# Side-chain choices in a minibinder for phosphopantetheine adenylyltransferase

The starting design is an 84-residue minibinder that lies across two patches of its target, phosphopantetheine adenylyltransferase.

Target sequence: MKPKYHRVAVGGTFDILHEGHKLLLKKCFEVGGEVVIGITSDKLARFKAHYVPPLKDRIKTLQNFLQSIGVSDRAQIVVLEDPYGPTISDKDISAIVVSEETLPRALEINRIRRSRGLPPLDVIVVSLVKDSDLRPLSAAKIRRGEHAWRSFISD

Starting binder: DSEAKRELDEIIDVLERKLERLRRSGNSTVTFEMPDGDRLSFTAAQLESLIEDLRDFRDTIAEGEVQVSASALLQSLMRSYQRQ

At one patch, binder I11, V14, L15, F32, M34, L74 and M78 gather around target W149, F152 and I153. At the other, binder helices 2 and 3 cover target L103, P104 and L107. Nearby, binder D53 and D56 form salt bridges with target R111 and R114, and the backbones of binder T60 and A62 hydrogen-bond to the target strand at V123.

All structures, and all judgments of whether a mutation helps binding, are computed rather than measured. Each candidate is made from the incumbent, the best design so far, and compared with it.

1. With E7->D and E65->K, predicted association with the target deteriorates. In helix 1, E7 hydrogen-bonds to target W149 and lies against it, whereas the shorter aspartate only grazes it. Loop residue E65 sits near the like-charged target E30, and lysine finds no lasting partner. The binder also shifts, and neither mutation can be blamed alone.

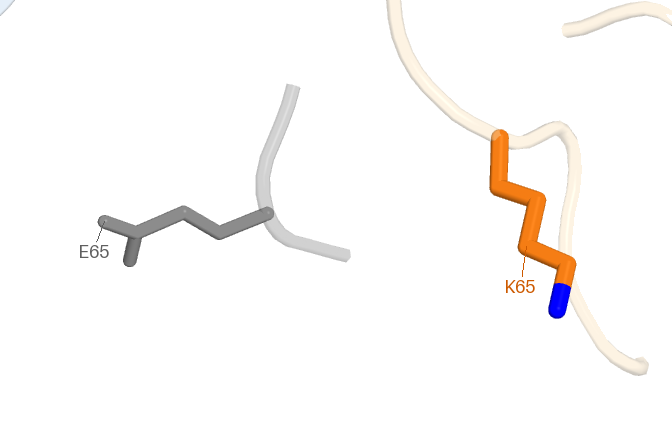
E65->K, with the old binder laid onto the new pose, the old side chain gray and the new orange; target residues, blue in close-ups, are too distant to appear here. In every panel, a dashed line is a polar contact in that particular model; the text counts only contacts that most of the models share.

2. Carrying F32->K and T60->K, the candidate is expected to bind far more weakly than the incumbent. F32, on strand 1, contacts target I153, and T60, in helix 2, contacts target P120. The mutant cannot be placed reliably, possibly because charges now face these nonpolar partners.

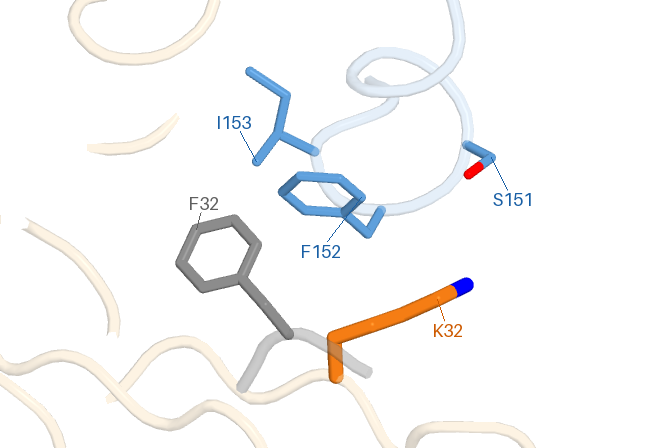
F32->K, laid onto the earlier design's pose, with target S151, F152 and I153.

3. The E3->I, A62->I mutant looks like a step backward in predicted binding. In helix 1, position 3 trades a glancing contact with target K141 for packing against L137. Loop position 62 keeps its backbone bond to target V123, but its packing moves from I124 to D122. A bulky hydrocarbon may be poorly suited to that acidic neighbour.

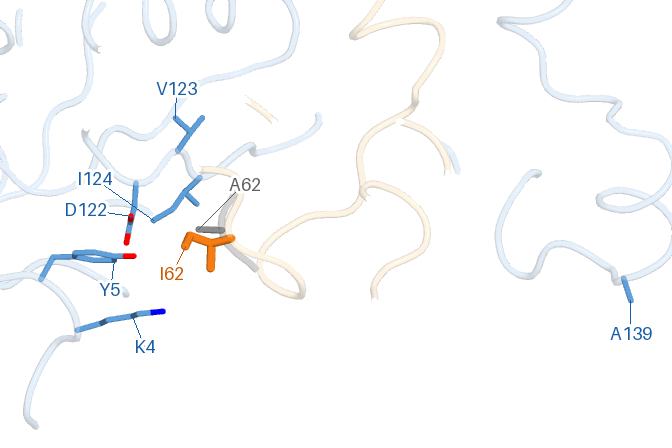
A62->I with target D122, V123 and I124.

4. With S71->H, modelled association weakens. S71, in helix 3, rests against target A148, and histidine reaches target F152 as well. The added contact does not explain the loss, though the larger polar ring may be costly to bury.

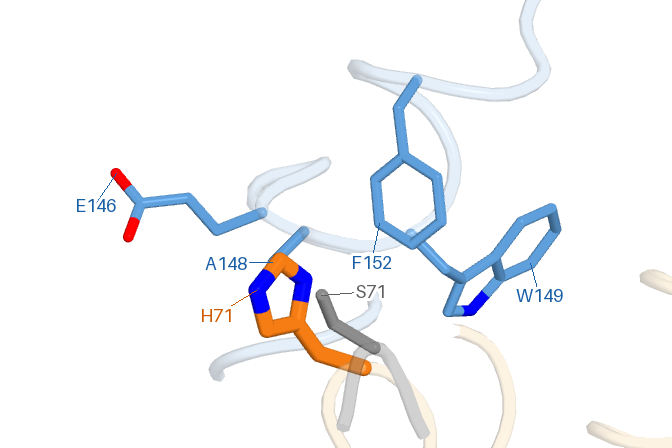
S71->H with target A148, W149 and F152.

5. Carrying L8->M, the design is predicted to be a weaker binder than the incumbent. Neither side chain at this helix 1 position keeps in touch with the target, so the contacts offer no explanation. The binder's own packing may be affected.

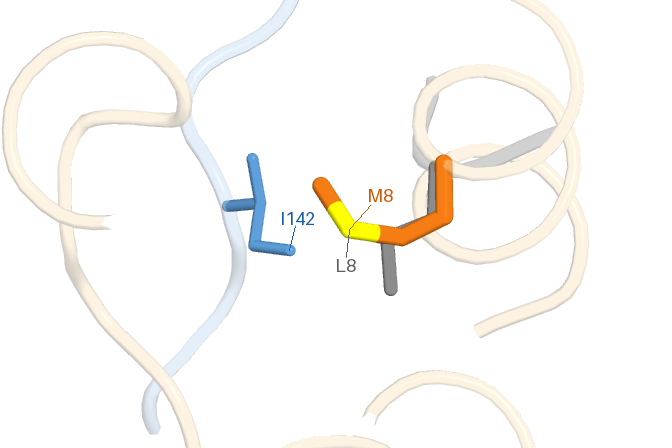
L8->M with target I142.

6. The V68->T, L73->I mutant looks like a wash in the prediction. Loop residue V68 touches target V125 and S127; threonine keeps V125 and hydrogen-bonds to target E100. In helix 3, position 73 keeps target L103 and exchanges E100 for V125. Gains and losses may cancel, and neither mutation is retained.

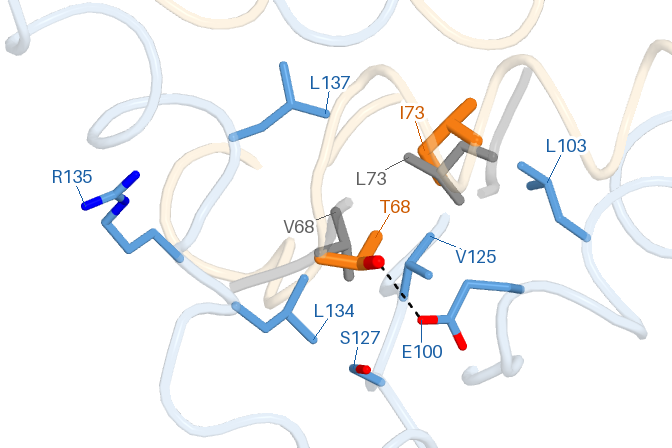
V68->T and L73->I with target E100, L103, V125 and S127.

7. With D53->H, computed association declines. In helix 2, D53 lies against target L107 and forms a salt bridge with R111. Histidine still touches both, but offers the arginine a hydrogen bond in place of the charge pair. The negative charge therefore appears to matter.

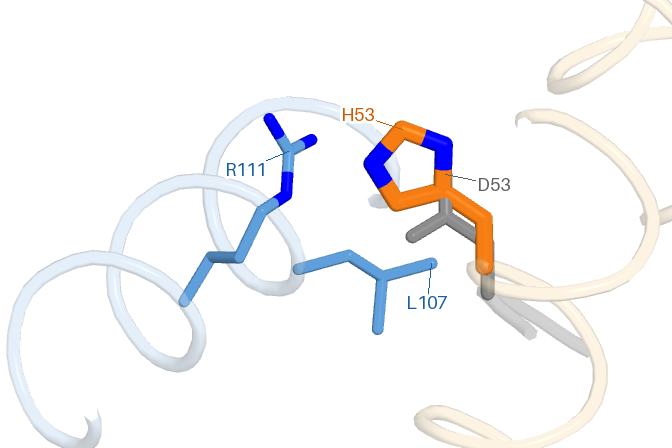
D53->H with target L107 and R111.

8. Carrying D53->E and Q75->K, the candidate is predicted to bind much less well than the incumbent. Glutamate preserves the bridge to target R111 but leaves L107, while position 75 in helix 3 nearly loses its contact with target F152. New contacts from binder Q67 and S71 do not compensate. Lost packing at either patch could be responsible.

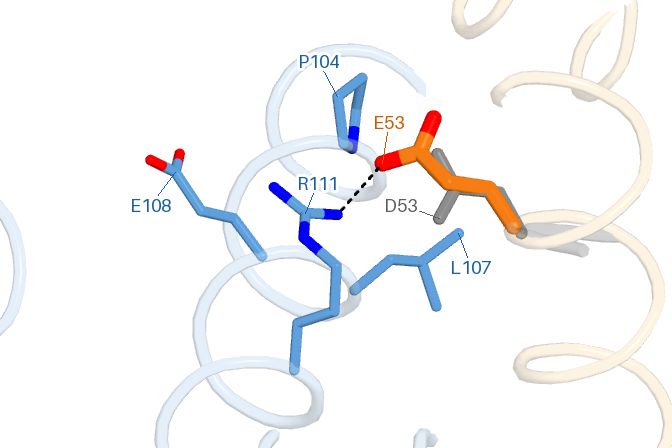
D53->E with target L107, E108 and R111.

9. The L77->K mutant looks like a long step backward in modelled binding. L77, in helix 3, sits against target P104 and L107, and with lysine no dependable complex emerges. The likely cost is removing a charged group from water to cover a nonpolar surface.

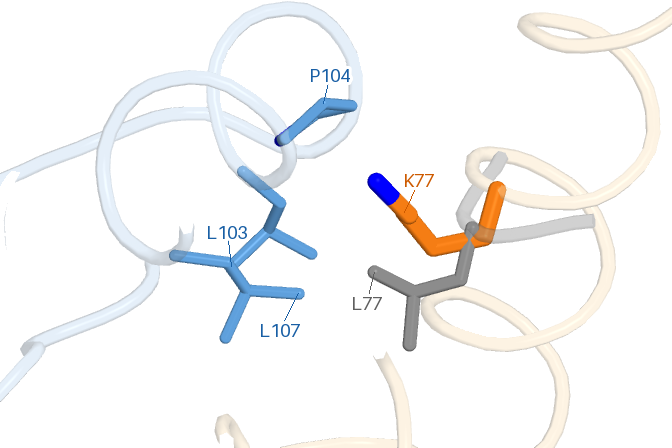
L77->K with target L103, P104 and L107.

10. With E63->Y, association is predicted to deteriorate. This loop position makes no persistent target contact before or after. Binder V68 loses touch with target S127, which may reflect a disturbed loop, but the cause remains unclear.

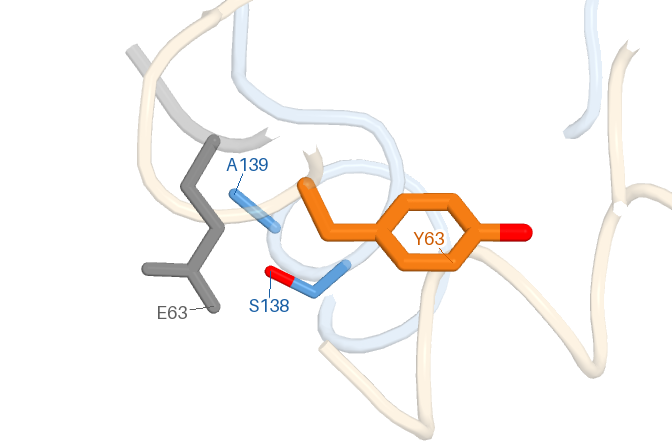
E63->Y with target S138 and A139.

11. Carrying R21->E, the binder is expected to be about as strong as the incumbent. In helix 1, a salt bridge to target D155 gives way to neighbouring like charges, and binder K18 loses its hydrogen bond to the target S154 backbone. These contacts apparently contribute little, perhaps because water screens them. The incumbent stays.

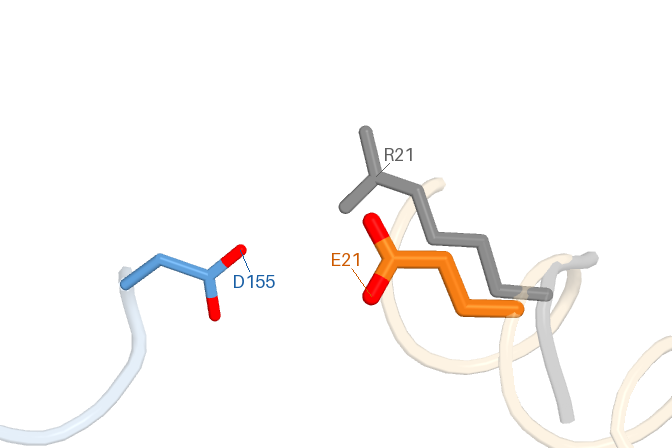
R21->E with target D155.

12. The D56->Y mutant looks like a major setback for predicted binding. D56, in helix 2, pairs with target R114, and the tyrosine variant has no trustworthy placement. The lost charge, the added bulk or both may be at fault.

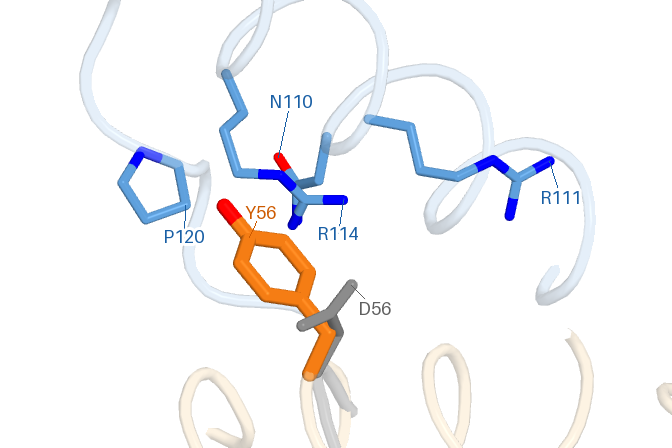
D56->Y with target N110, R111, R114 and P120.

13. With E3->D and F57->H, modelled association worsens. Position 3 gives up only its faint contact with target K141. In helix 2, F57 spans target L103, L107, V123 and V125, of which histidine retains only V123. Binder A62 also loses its backbone bond. A polar ring plausibly suits this hydrophobic patch poorly.

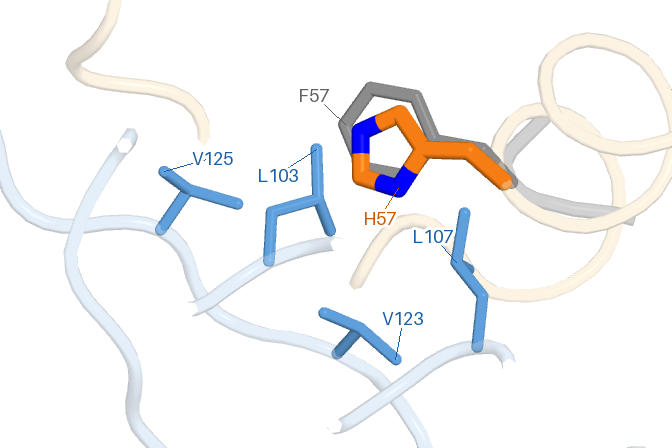
F57->H with target L103, L107, V123 and V125.

14. Carrying A62->R, the design is computed to be a far weaker binder than the incumbent. Arginine gains a salt bridge with target D122 but approaches the positive target K4, and both the backbone bond to V123 and the packing against I124 disappear. Together with candidate 3, this suggests that position 62 needs a small residue.

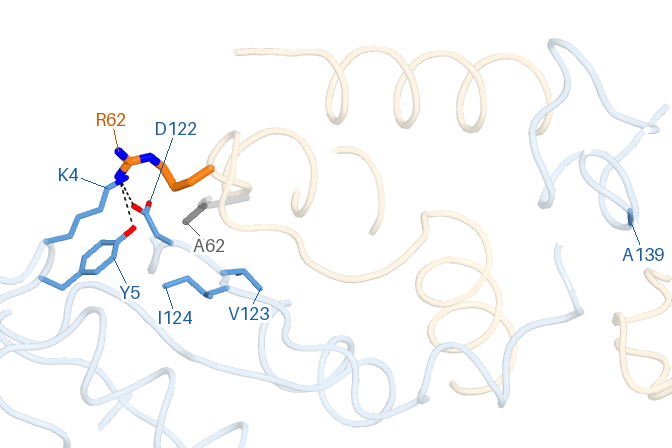
A62->R with target K4, D122, V123 and I124.

15. The I61->E mutant looks like a severe loss in predicted affinity, and its position on the target is uncertain. Loop residue I61 only brushes target V123, too little to explain the result. Isoleucine may instead support the loop that presents binder T60 and A62 to the target strand.

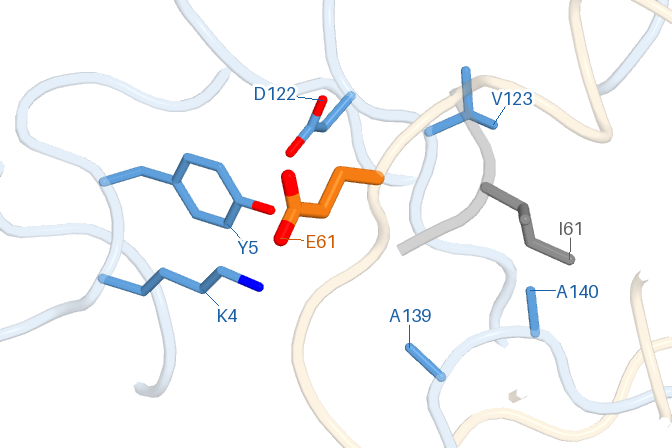
I61->E, laid onto the earlier design's pose, with target K4, Y5, D122 and V123.

16. With F57->M and R83->Q, computed association falls off. Methionine keeps target L103 and L107 but lets go of V123 and V125, while binder Q67 gains contacts with that strand. Loop position 83 has no lasting target contact in either form. Methionine's flexibility may carry a cost, although its effect is not isolated.

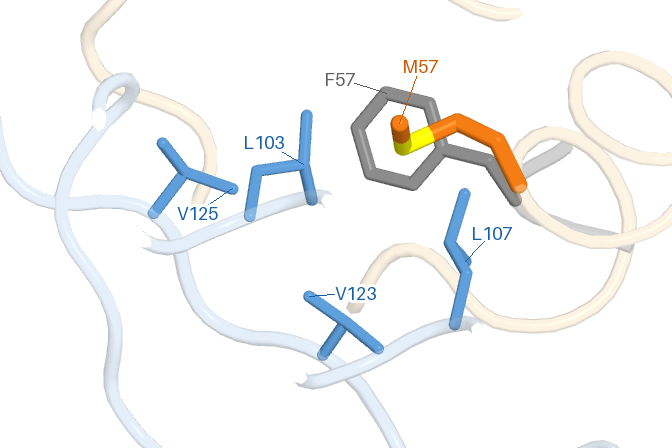
F57->M with target L103, L107, V123 and V125.

17. Carrying E3->W and T60->R, the candidate is expected to be much weaker than the incumbent. Tryptophan reaches target I142, where glutamate merely skims K141. Arginine keeps threonine's contacts with target P120 and V123, adding a salt bridge to D122 and a hydrogen bond to the L121 backbone. Binder L73 leaves target E100, but the contacts do not account for so large a loss.

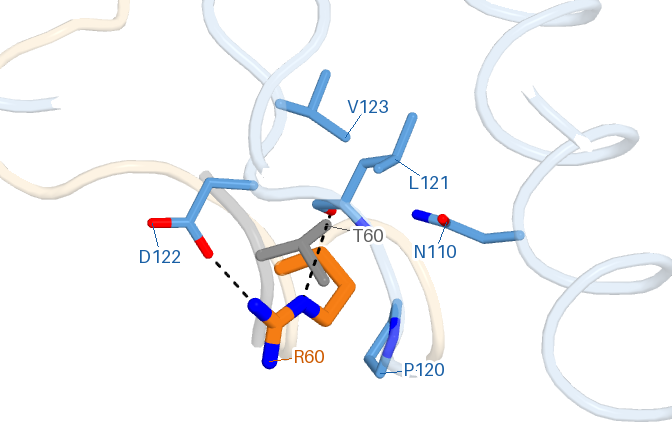
T60->R with target P120, L121, D122 and V123.

18. The F57->L mutant looks like an improvement in predicted binding and becomes the incumbent. Leucine holds target L103 and L107 while releasing V123 and V125, and binder K18 gains a hydrogen bond to the target I153 backbone. Methionine touches the same target leucines in candidate 16, so the advantage may lie in leucine's compact, branched shape.

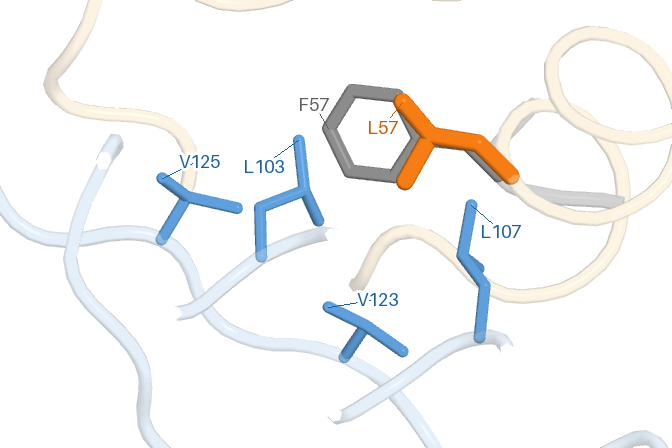
F57->L with target L103, L107, V123 and V125.

19. With N27->K and V66->S added to F57->L, predicted association improves, and both mutations are kept. Binder loop position 27 stays out of steady contact. V66, also in a loop, hardly meets target V125, whereas serine lies against it and hydrogen-bonds to its backbone. Binder Q67 gains a backbone bond with target S127, and binder E65 engages target K27 and V31, although binder K18, V68 and L73 give up some contact. Serine plausibly seats the loop along the strand, but neither mutation is tested alone.

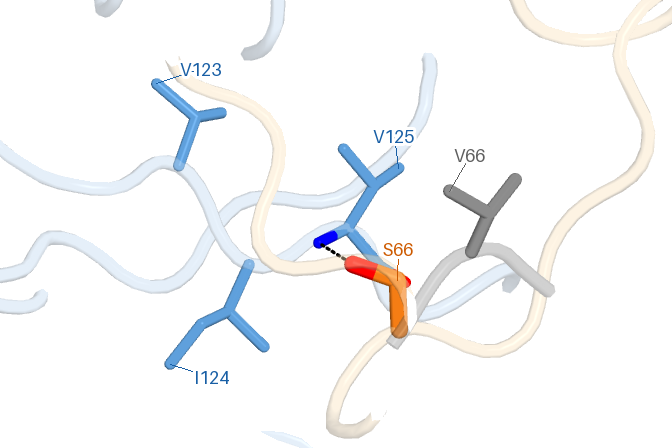
V66->S with target V123, I124 and V125.

The best design carries N27->K, F57->L and V66->S, and is predicted to bind far better than the start.

Final binder: DSEAKRELDEIIDVLERKLERLRRSGKSTVTFEMPDGDRLSFTAAQLESLIEDLRDLRDTIAEGESQVSASALLQSLMRSYQRQ

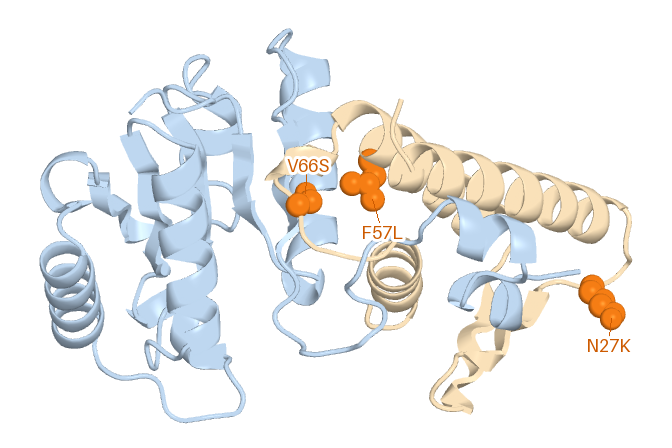
The final complex, with the target pale blue, the binder pale orange and the side chains that differ from the start as orange spheres.

For this target, the predictions favor nonpolar cover on both patches. Binder I11, V14, L15, F32, M34, L74 and M78 surround target W149, F152 and I153, while binder L57 and L77 meet target L103 and L107. Leucine fares best of the residues tried at position 57. Beside this patch, aspartates at binder 53 and 56 are the preferred partners for target R111 and R114, whereas the salt bridge from binder R21 appears dispensable.

Along the target strand, the predictions favor backbone hydrogen bonds and compact side chains, as at binder T60, A62 and S66, with a hydrophobic I61 retained. They disfavor charge at binder 61 and 77, and probably 32, as well as bulky replacements at 56, 62 and 71 and possibly long basic residues at 60. Extra contacts do not guarantee stronger predicted binding, and even positions without steady target contact, such as binder L8 and E63, can be costly to change.